# Substitutions in a minibinder against an MmcQ/YjbR family protein

The target was an MmcQ/YjbR family DNA-binding protein from Micrococcales.

Target sequence: MNGHEVQEFGIRLANLLPAVTQTNPFGPETEVFRVADRVFMLTSEIGMGEVVSLKCEPEYGLALRQEHESIIPGYHLNKRHWISIAGGASITEELLRDLVINSYELVIEKLPKKQRPLRAVIDETYATLPAEFGTPGFL

Starting binder, the initial template: MGVRLSERDKRIILELARQAREGNINYPISTEEAKEVLEASEIYLEINDIENPVIDQAIYALKQILAR

Predicted structure:
């Protein structure tokens, strides 16, 4: 996927997820995506081009950066817990879908239980995603 | 560029932090602008996983303004 395709896919998927809001507090070139007031995704433009930035488990993020040239430590973000995904030949829609959902689930897990979207609603959303997003491999 | 506080937001934050320390919050700011600066400030601290006393003082001041 190229950088534009990475961003468009991430934005469309994030906006389908329950309780997601999108704002641009840092200006029009950076979009911030939150679930119940906690950030799980950003879109921005950096020296490598258009990127999607996501939360990730530190060891999984390290492995992803070793495997994919276009995955870097979170740009202007906490480097331990964030990755930034630029366009690259190894970036597939399946991988990006799974990484967006992984970040969303990590953030939900840390929310107070009463602020979490209902699990039944989330599961129905995953089951009814448009065909271009496929079925999430995230367990 | 990216996830940095703008120069406008930095100037507002610095003045509001000063006013909060002095106990007299009278900065002329609209409700809409106060909400924008508050959102930027809170998200900036979250995504960088940092504590910043100056930004915290400004957040306090912004919340007082918005509670009026």
């Amino acid at each position: 996927m190229n950088g534009h395709e990475v961003q468009e896919f991430g934005i469309r998927l994030a906006n389908l997820l329950p309780a997601v809001t999108q704002t641009n507090p840092f200006g029009p070139e950076t979009e911030v995506f939150r679930v119940a007031d906690r950030v799980f995704m950003l879109t921005s433009e950096i020296g490598m081009g258009e990127v999607v930035s996501l939360k990730c488990e530190p060891e999984y993020g390290l492995a992803l950066r070793q495997e994919h040239e276009s995955i870097i430590p979170g740009y202007h973000l906490n480097k331990r817990h964030w990755i930034s995904i630029a366009g690259g030949a190894s970036i597939t829609e399946e991988l990006l879908r799974d990484l967006v959902i992984n970040s969303y689930e990590l953030v939900i897990e840390k929310l107070p239980k009463k602020q979490r979207p209902l699990r039944a609603v989330i599961d129905e959303t995953y089951a009814t995603l448009p065909a271009e997003f496929g079925t999430p491999g995230f367990l | 560029m990216g996830v940095r506080l703008s120069e406008r937001d930095k100037r507002i934050i610095l003045e509001l932090a000063r006013q909060a320390r002095e106990g007299n919050i009278n900065y002329p700011i609209s409700t809409e602008e106060a909400k924008e600066v508050l959102e930027a400030s809170e998200i900036y601290l979250e995504i960088n996983d940092i504590e910043n006393p100056v930004i915290d003082q400004a957040i306090y001041a912004l919340k007082q303004i918005l509670a009026r």

All structures and binding outcomes were computed predictions rather than measurements.

## Glu39 to Trp and Tyr44 to Leu

Where Glu39 was changed to Trp and Tyr44 to Leu, predicted affinity fell sharply. In the binder's second helix, Glu39 had hydrogen-bonded to target Thr23 and formed a salt bridge with target Arg34, while Tyr44 had rested against target Phe26. The variant could not be placed reliably, and the substitutions' effects could not be separated.

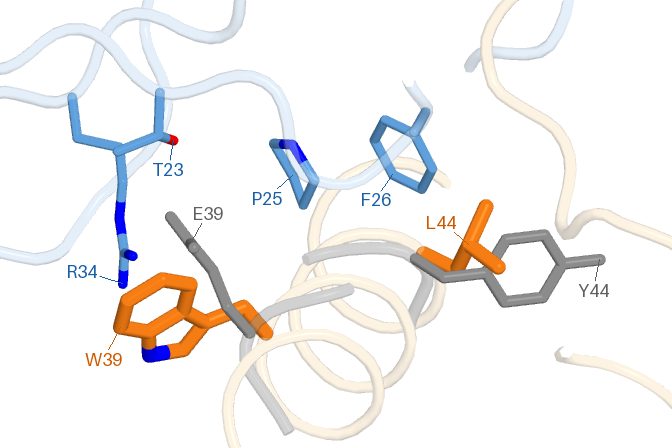
Glu39 to Trp and Tyr44 to Leu (old side chains gray, new orange), with target Thr23, Pro25, Phe26 and Arg34 (blue). The close-ups each come from a single predicted structure, whose polar contacts are dashed; the text follows the consensus of the predictions, so the two can differ.

## Ile43 to Met

Changing Ile43 to Met was predicted to strongly disfavor complex formation. Ile43 had nestled against target Phe26, Val32, Arg34 and Val39, and no dependable arrangement emerged with methionine. This largely nonpolar patch may prefer a compact, branched side chain to a longer, flexible one.

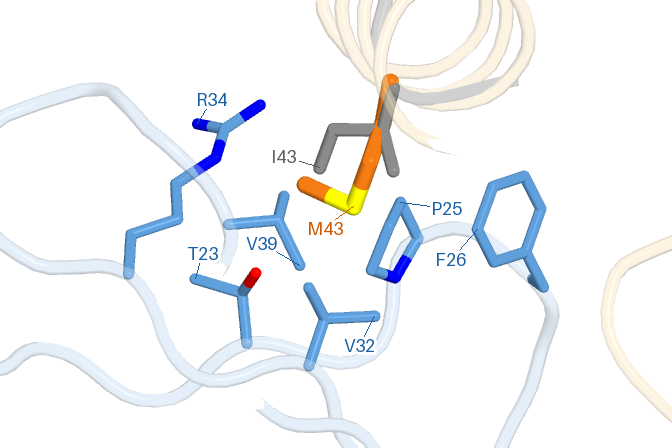
Ile43 to Met, with target Phe26, Val32, Arg34 and Val39.

## Glu36 to Arg

The Glu36 to Arg variant was expected to be far better able to bind the target. Glu36, in the second helix, had made no consistent target contact. Arginine lay against target Pro25 and hydrogen-bonded to its backbone, plausibly because its long side chain can donate a hydrogen bond to a carbonyl, which glutamate cannot. This variant became the template.

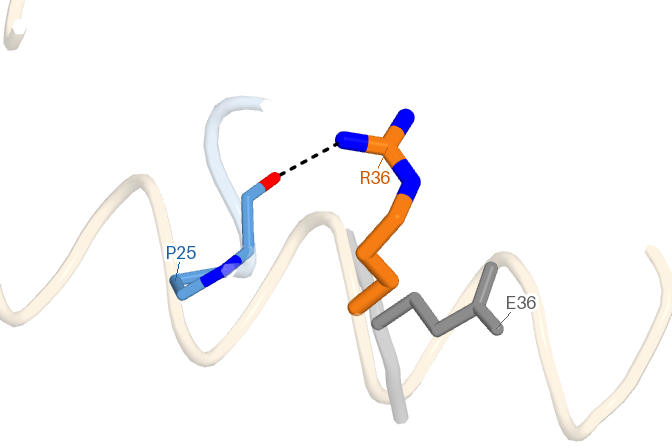
Glu36 to Arg, with target Pro25.

## Ile47 to Lys

With Ile47 changed to Lys, computed affinity dropped steeply. Near the end of the second helix, Ile47 had touched target Val39 and Leu77, with its backbone hydrogen-bonded to target Asn78 and Trp82. The variant's position was uncertain, but burying a charge among those nonpolar side chains would probably be costly.

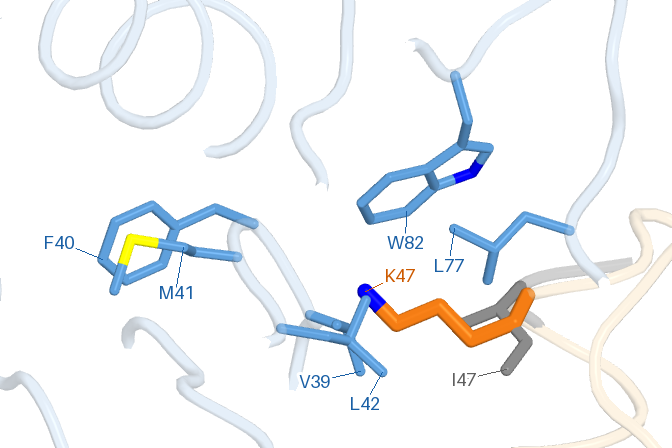
Ile47 to Lys overlaid on the template's pose, with target Val39, Leu42, Leu77 and Trp82.

## Ile47 to Phe

Changing Ile47 to Phe strongly disfavored complex formation in the model. No reliable complex replaced the packing against target Val39 and Leu77. Hydrophobicity alone appeared insufficient, perhaps because the rigid ring was too large for the site.

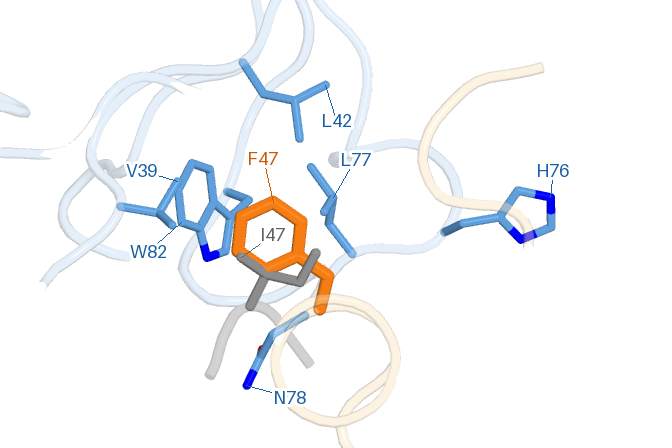
Ile47 to Phe, with target Val39, Leu77, Asn78 and Trp82.

## Glu39 to Arg, Glu46 to Ser and Ile47 to Val

The variant combining Glu39 to Arg, Glu46 to Ser and Ile47 to Val was predicted to be far less able to bind. Its placement was unresolved. Arginine would put a like charge beside target Arg34, and serine might not reach target Arg38 and Val39, where Glu46 had packed and hydrogen-bonded to the Val39 backbone. Valine shortened a nonpolar side chain, but no substitution could be blamed individually.

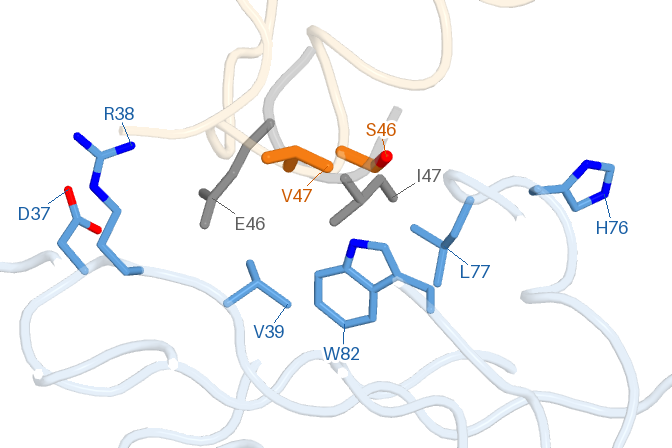
Ile47 to Val and Glu46 to Ser, with target Arg38, Val39, Leu77 and Trp82.

## Gly2 to Glu, Tyr44 to Phe and Asn48 to Leu

Where Gly2 to Glu, Tyr44 to Phe and Asn48 to Leu were combined, predicted affinity was roughly preserved. Glu2 traded a backbone hydrogen bond to target Thr30 for contacts with target Tyr75 and His76. Phe44 still met target Phe26, and Leu48 exchanged a hydrogen bond to target Asn78 for packing against target Leu77. Binder Val3 and Arg4 lost some packing, so gains and losses may have balanced. The template was retained.

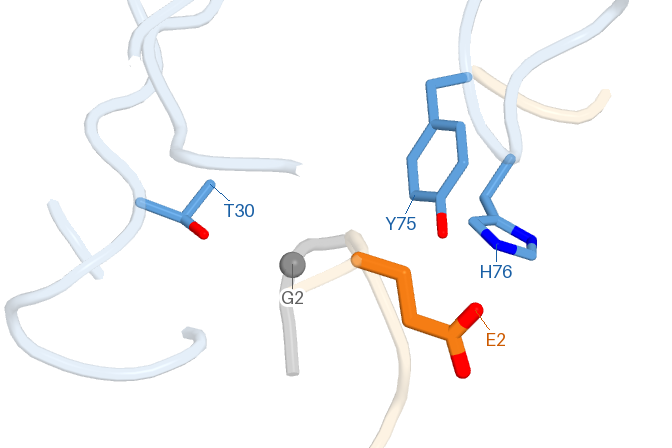
Gly2 to Glu, with target Thr30, Tyr75 and His76.

## Arg4 to Ser, Glu46 to Tyr and Ile47 to Trp

Together, Arg4 to Ser, Glu46 to Tyr and Ile47 to Trp were computed to greatly disfavor complex formation. No trustworthy binding geometry emerged. Serine may have given up the contact Arg4 made with target His76, and the aromatic rings may have crowded the surface around target Val39.

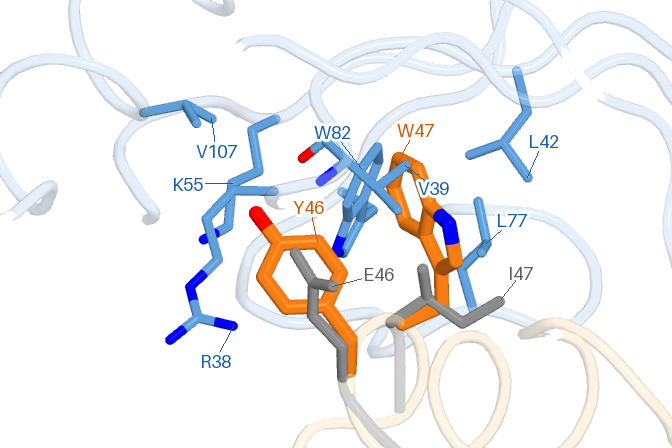
Ile47 to Trp and Glu46 to Tyr overlaid on the template's pose, with target Arg38, Val39, Leu77 and Trp82.

## Met1 to Gln, Leu5 to Phe and Asn48 to Lys

The variant carrying Met1 to Gln, Leu5 to Phe and Asn48 to Lys was expected to be better able to bind. In the binder's N-terminal loop, Gln1 only grazed the target where Met1 had packed against its Tyr75, but Phe5 settled against target Phe26, which leucine had scarcely reached. Lys48 lay along target His76 and hydrogen-bonded to its backbone, while binder Val3 lost contact with target Leu77. Either new interaction could explain the gain, and all three substitutions entered the template.

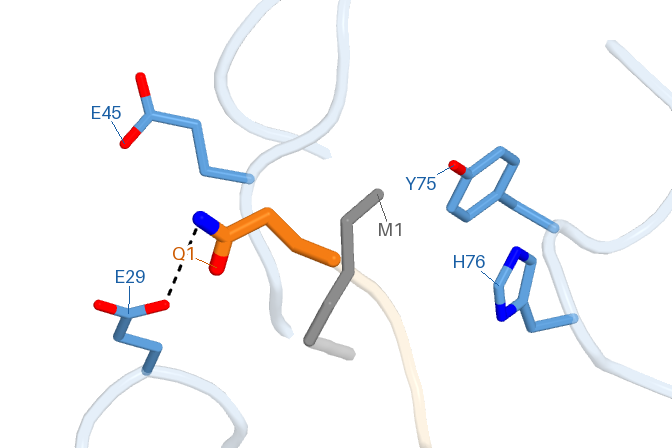
Met1 to Gln, with target Glu29, Glu45, Tyr75 and His76.

## Ile47 to Glu

With Ile47 changed to Glu, modelled affinity fell sharply. Glutamate formed a salt bridge with target Lys55 and a hydrogen bond to target Trp82, but no longer touched target Leu77. Binder Phe5 and Tyr44 also lost contact with target Phe26, as did binder Glu46 with target Arg38. The new polar bonds probably could not repay these losses and the cost of burying a carboxylate.

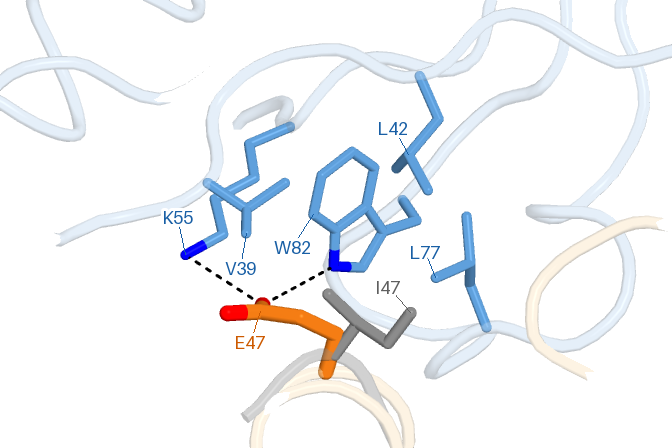
Ile47 to Glu, with target Val39, Lys55, Leu77 and Trp82.

## Val3 to Gln

Changing Val3 to Gln was predicted to leave complex formation essentially unaffected. Glutamine kept the contact with target Phe26, reached target Leu42, His76 and Leu77, and hydrogen-bonded to the backbone of target Tyr75. The added contacts did not explain the neutral result, and the template kept valine.

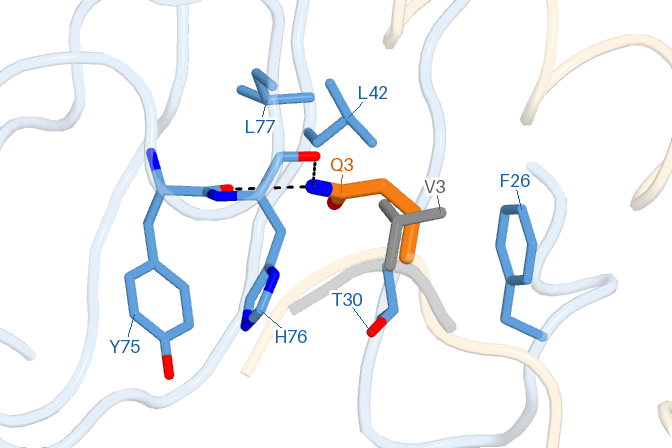
Val3 to Gln, with target Phe26, Leu42, Tyr75, His76 and Leu77.

## Glu39 to Asp

The Glu39 to Asp variant was expected to be less able to bind. Aspartate preserved the salt bridge with target Arg34 but lost the hydrogen bond to target Thr23 and the packing against both. Reach therefore seemed to matter as well as charge.

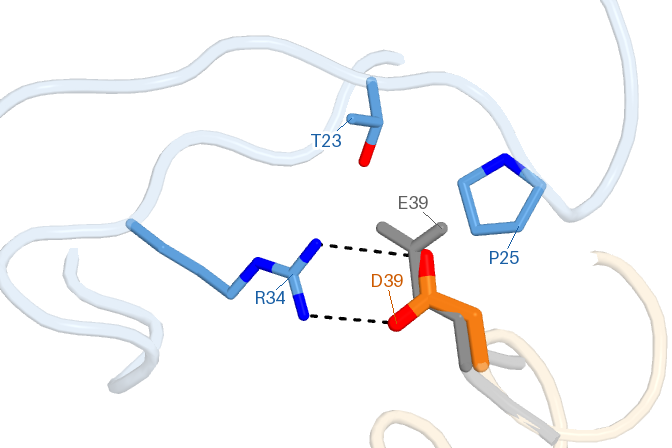
Glu39 to Asp, with target Thr23, Pro25 and Arg34.

## Asn24 to Ile and Ile47 to Val

Where Asn24 to Ile accompanied Ile47 to Val, predicted affinity climbed. Binder loop position 24 had no persistent target contact before or after. Val47 kept the contacts with target Val39, Leu77 and Asn78, and added packing and a backbone hydrogen bond to target Trp82. Binder Val3 regained target Leu77, although binder Lys48 stopped packing against target His76. The smaller valine may have seated the helix better, but its effect was not isolated. Both substitutions were carried forward.

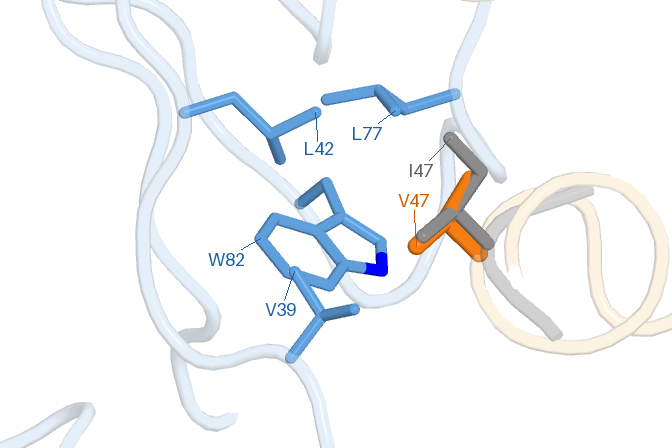
Ile47 to Val, with target Val39, Leu42, Leu77 and Trp82.

## Ala40 to Leu

Changing Ala40 to Leu was computed to disfavor complex formation. Both side chains met target Pro25 and Phe26, but with leucine present, binder Phe5 lost its contact with Phe26. Extra bulk on the helix may have displaced that ring.

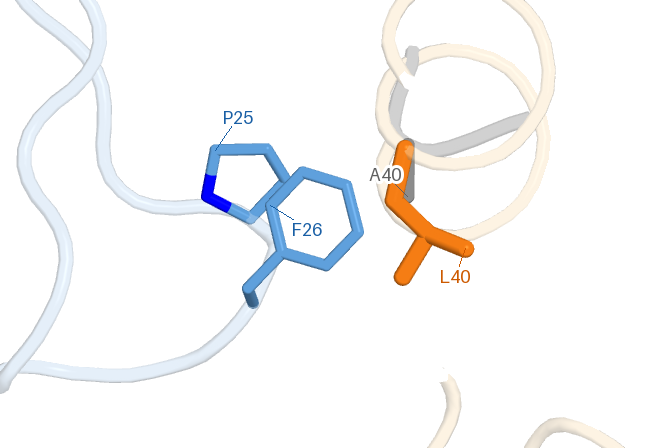
Ala40 to Leu, with target Pro25 and Phe26.

## Gly2 to Asn, Ile43 to Leu and Val47 to Ile

The variant with Gly2 to Asn, Ile43 to Leu and Val47 to Ile was predicted to be far less able to bind. Asn2 kept the backbone hydrogen bond to target Thr30 and touched target Ser44. Leu43 exchanged target Val39 for Pro25 and Arg34. Ile47 lost the backbone hydrogen bonds to target Asn78 and Trp82, although binder Asp49 gained a bond to Asn78. Altered side-chain shapes may jointly have unseated the helix.

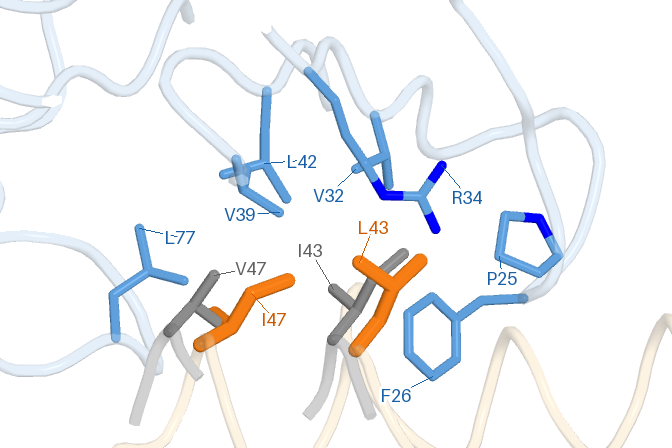
Val47 to Ile and Ile43 to Leu, with target Pro25, Phe26, Val32, Val39 and Leu77.

## Arg36 to Pro, Ile43 to Glu and Asp49 to Asn

With Arg36 to Pro, Ile43 to Glu and Asp49 to Asn, computed affinity dropped steeply, and no credible complex was obtained. Proline would remove arginine's hydrogen bond to target Pro25 and might distort the helix, while glutamate would bring charge against target Phe26, Val32 and Val39. Their shares in the loss were unknown, as was that of replacing Asp49, which had touched target Asn78.

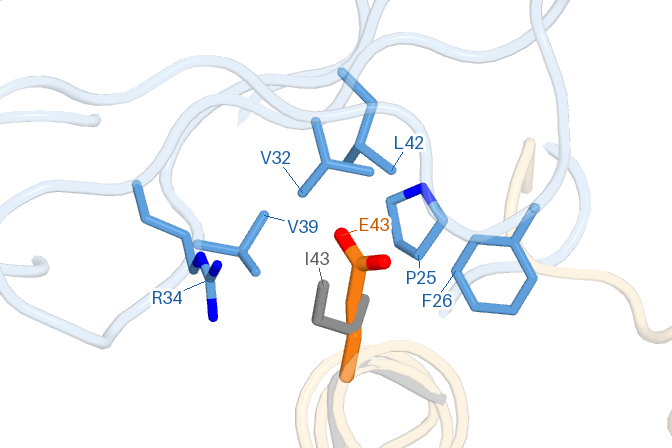
Ile43 to Glu overlaid on the template's pose, with target Phe26, Val32, Arg34 and Val39.

## The best design and the target's preferences

The best design carried Met1 to Gln, Leu5 to Phe, Asn24 to Ile, Glu36 to Arg, Ile47 to Val and Asn48 to Lys. Its interface was confidently modelled, and its predicted binding was far better than that of the starting binder.

Final sequence: QGVRFSERDKRIILELARQAREGIINYPISTEEAKRVLEASEIYLEVKDIENPVIDQAIYALKQILAR

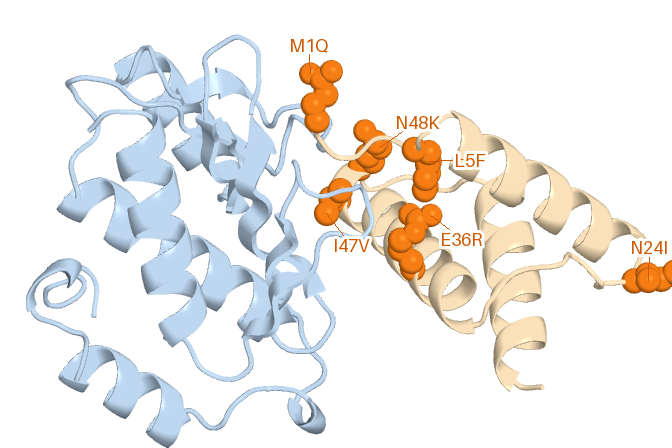
The final complex, with the target pale blue, the binder pale orange and side chains differing from the start as orange spheres.

The predictions favored an interface carried by the binder's second helix. Its nonpolar center suited compact side chains: Ala40 against target Pro25 and Phe26, Ile43 against target Phe26, Val32 and Val39, and probably Val47 against target Val39, Leu77 and Trp82. Long polar side chains flanked it, with Arg36 reaching the target's Pro25 backbone, Glu39 its Thr23 and Arg34, and Glu46, never varied alone, its Val39 backbone. Phe5 beside target Phe26 and Lys48 beside target His76 were favored as part of a combination. The predictions argued against shortening binder position 39, enlarging position 40, replacing isoleucine at 43, or placing a charge or an aromatic ring at 47.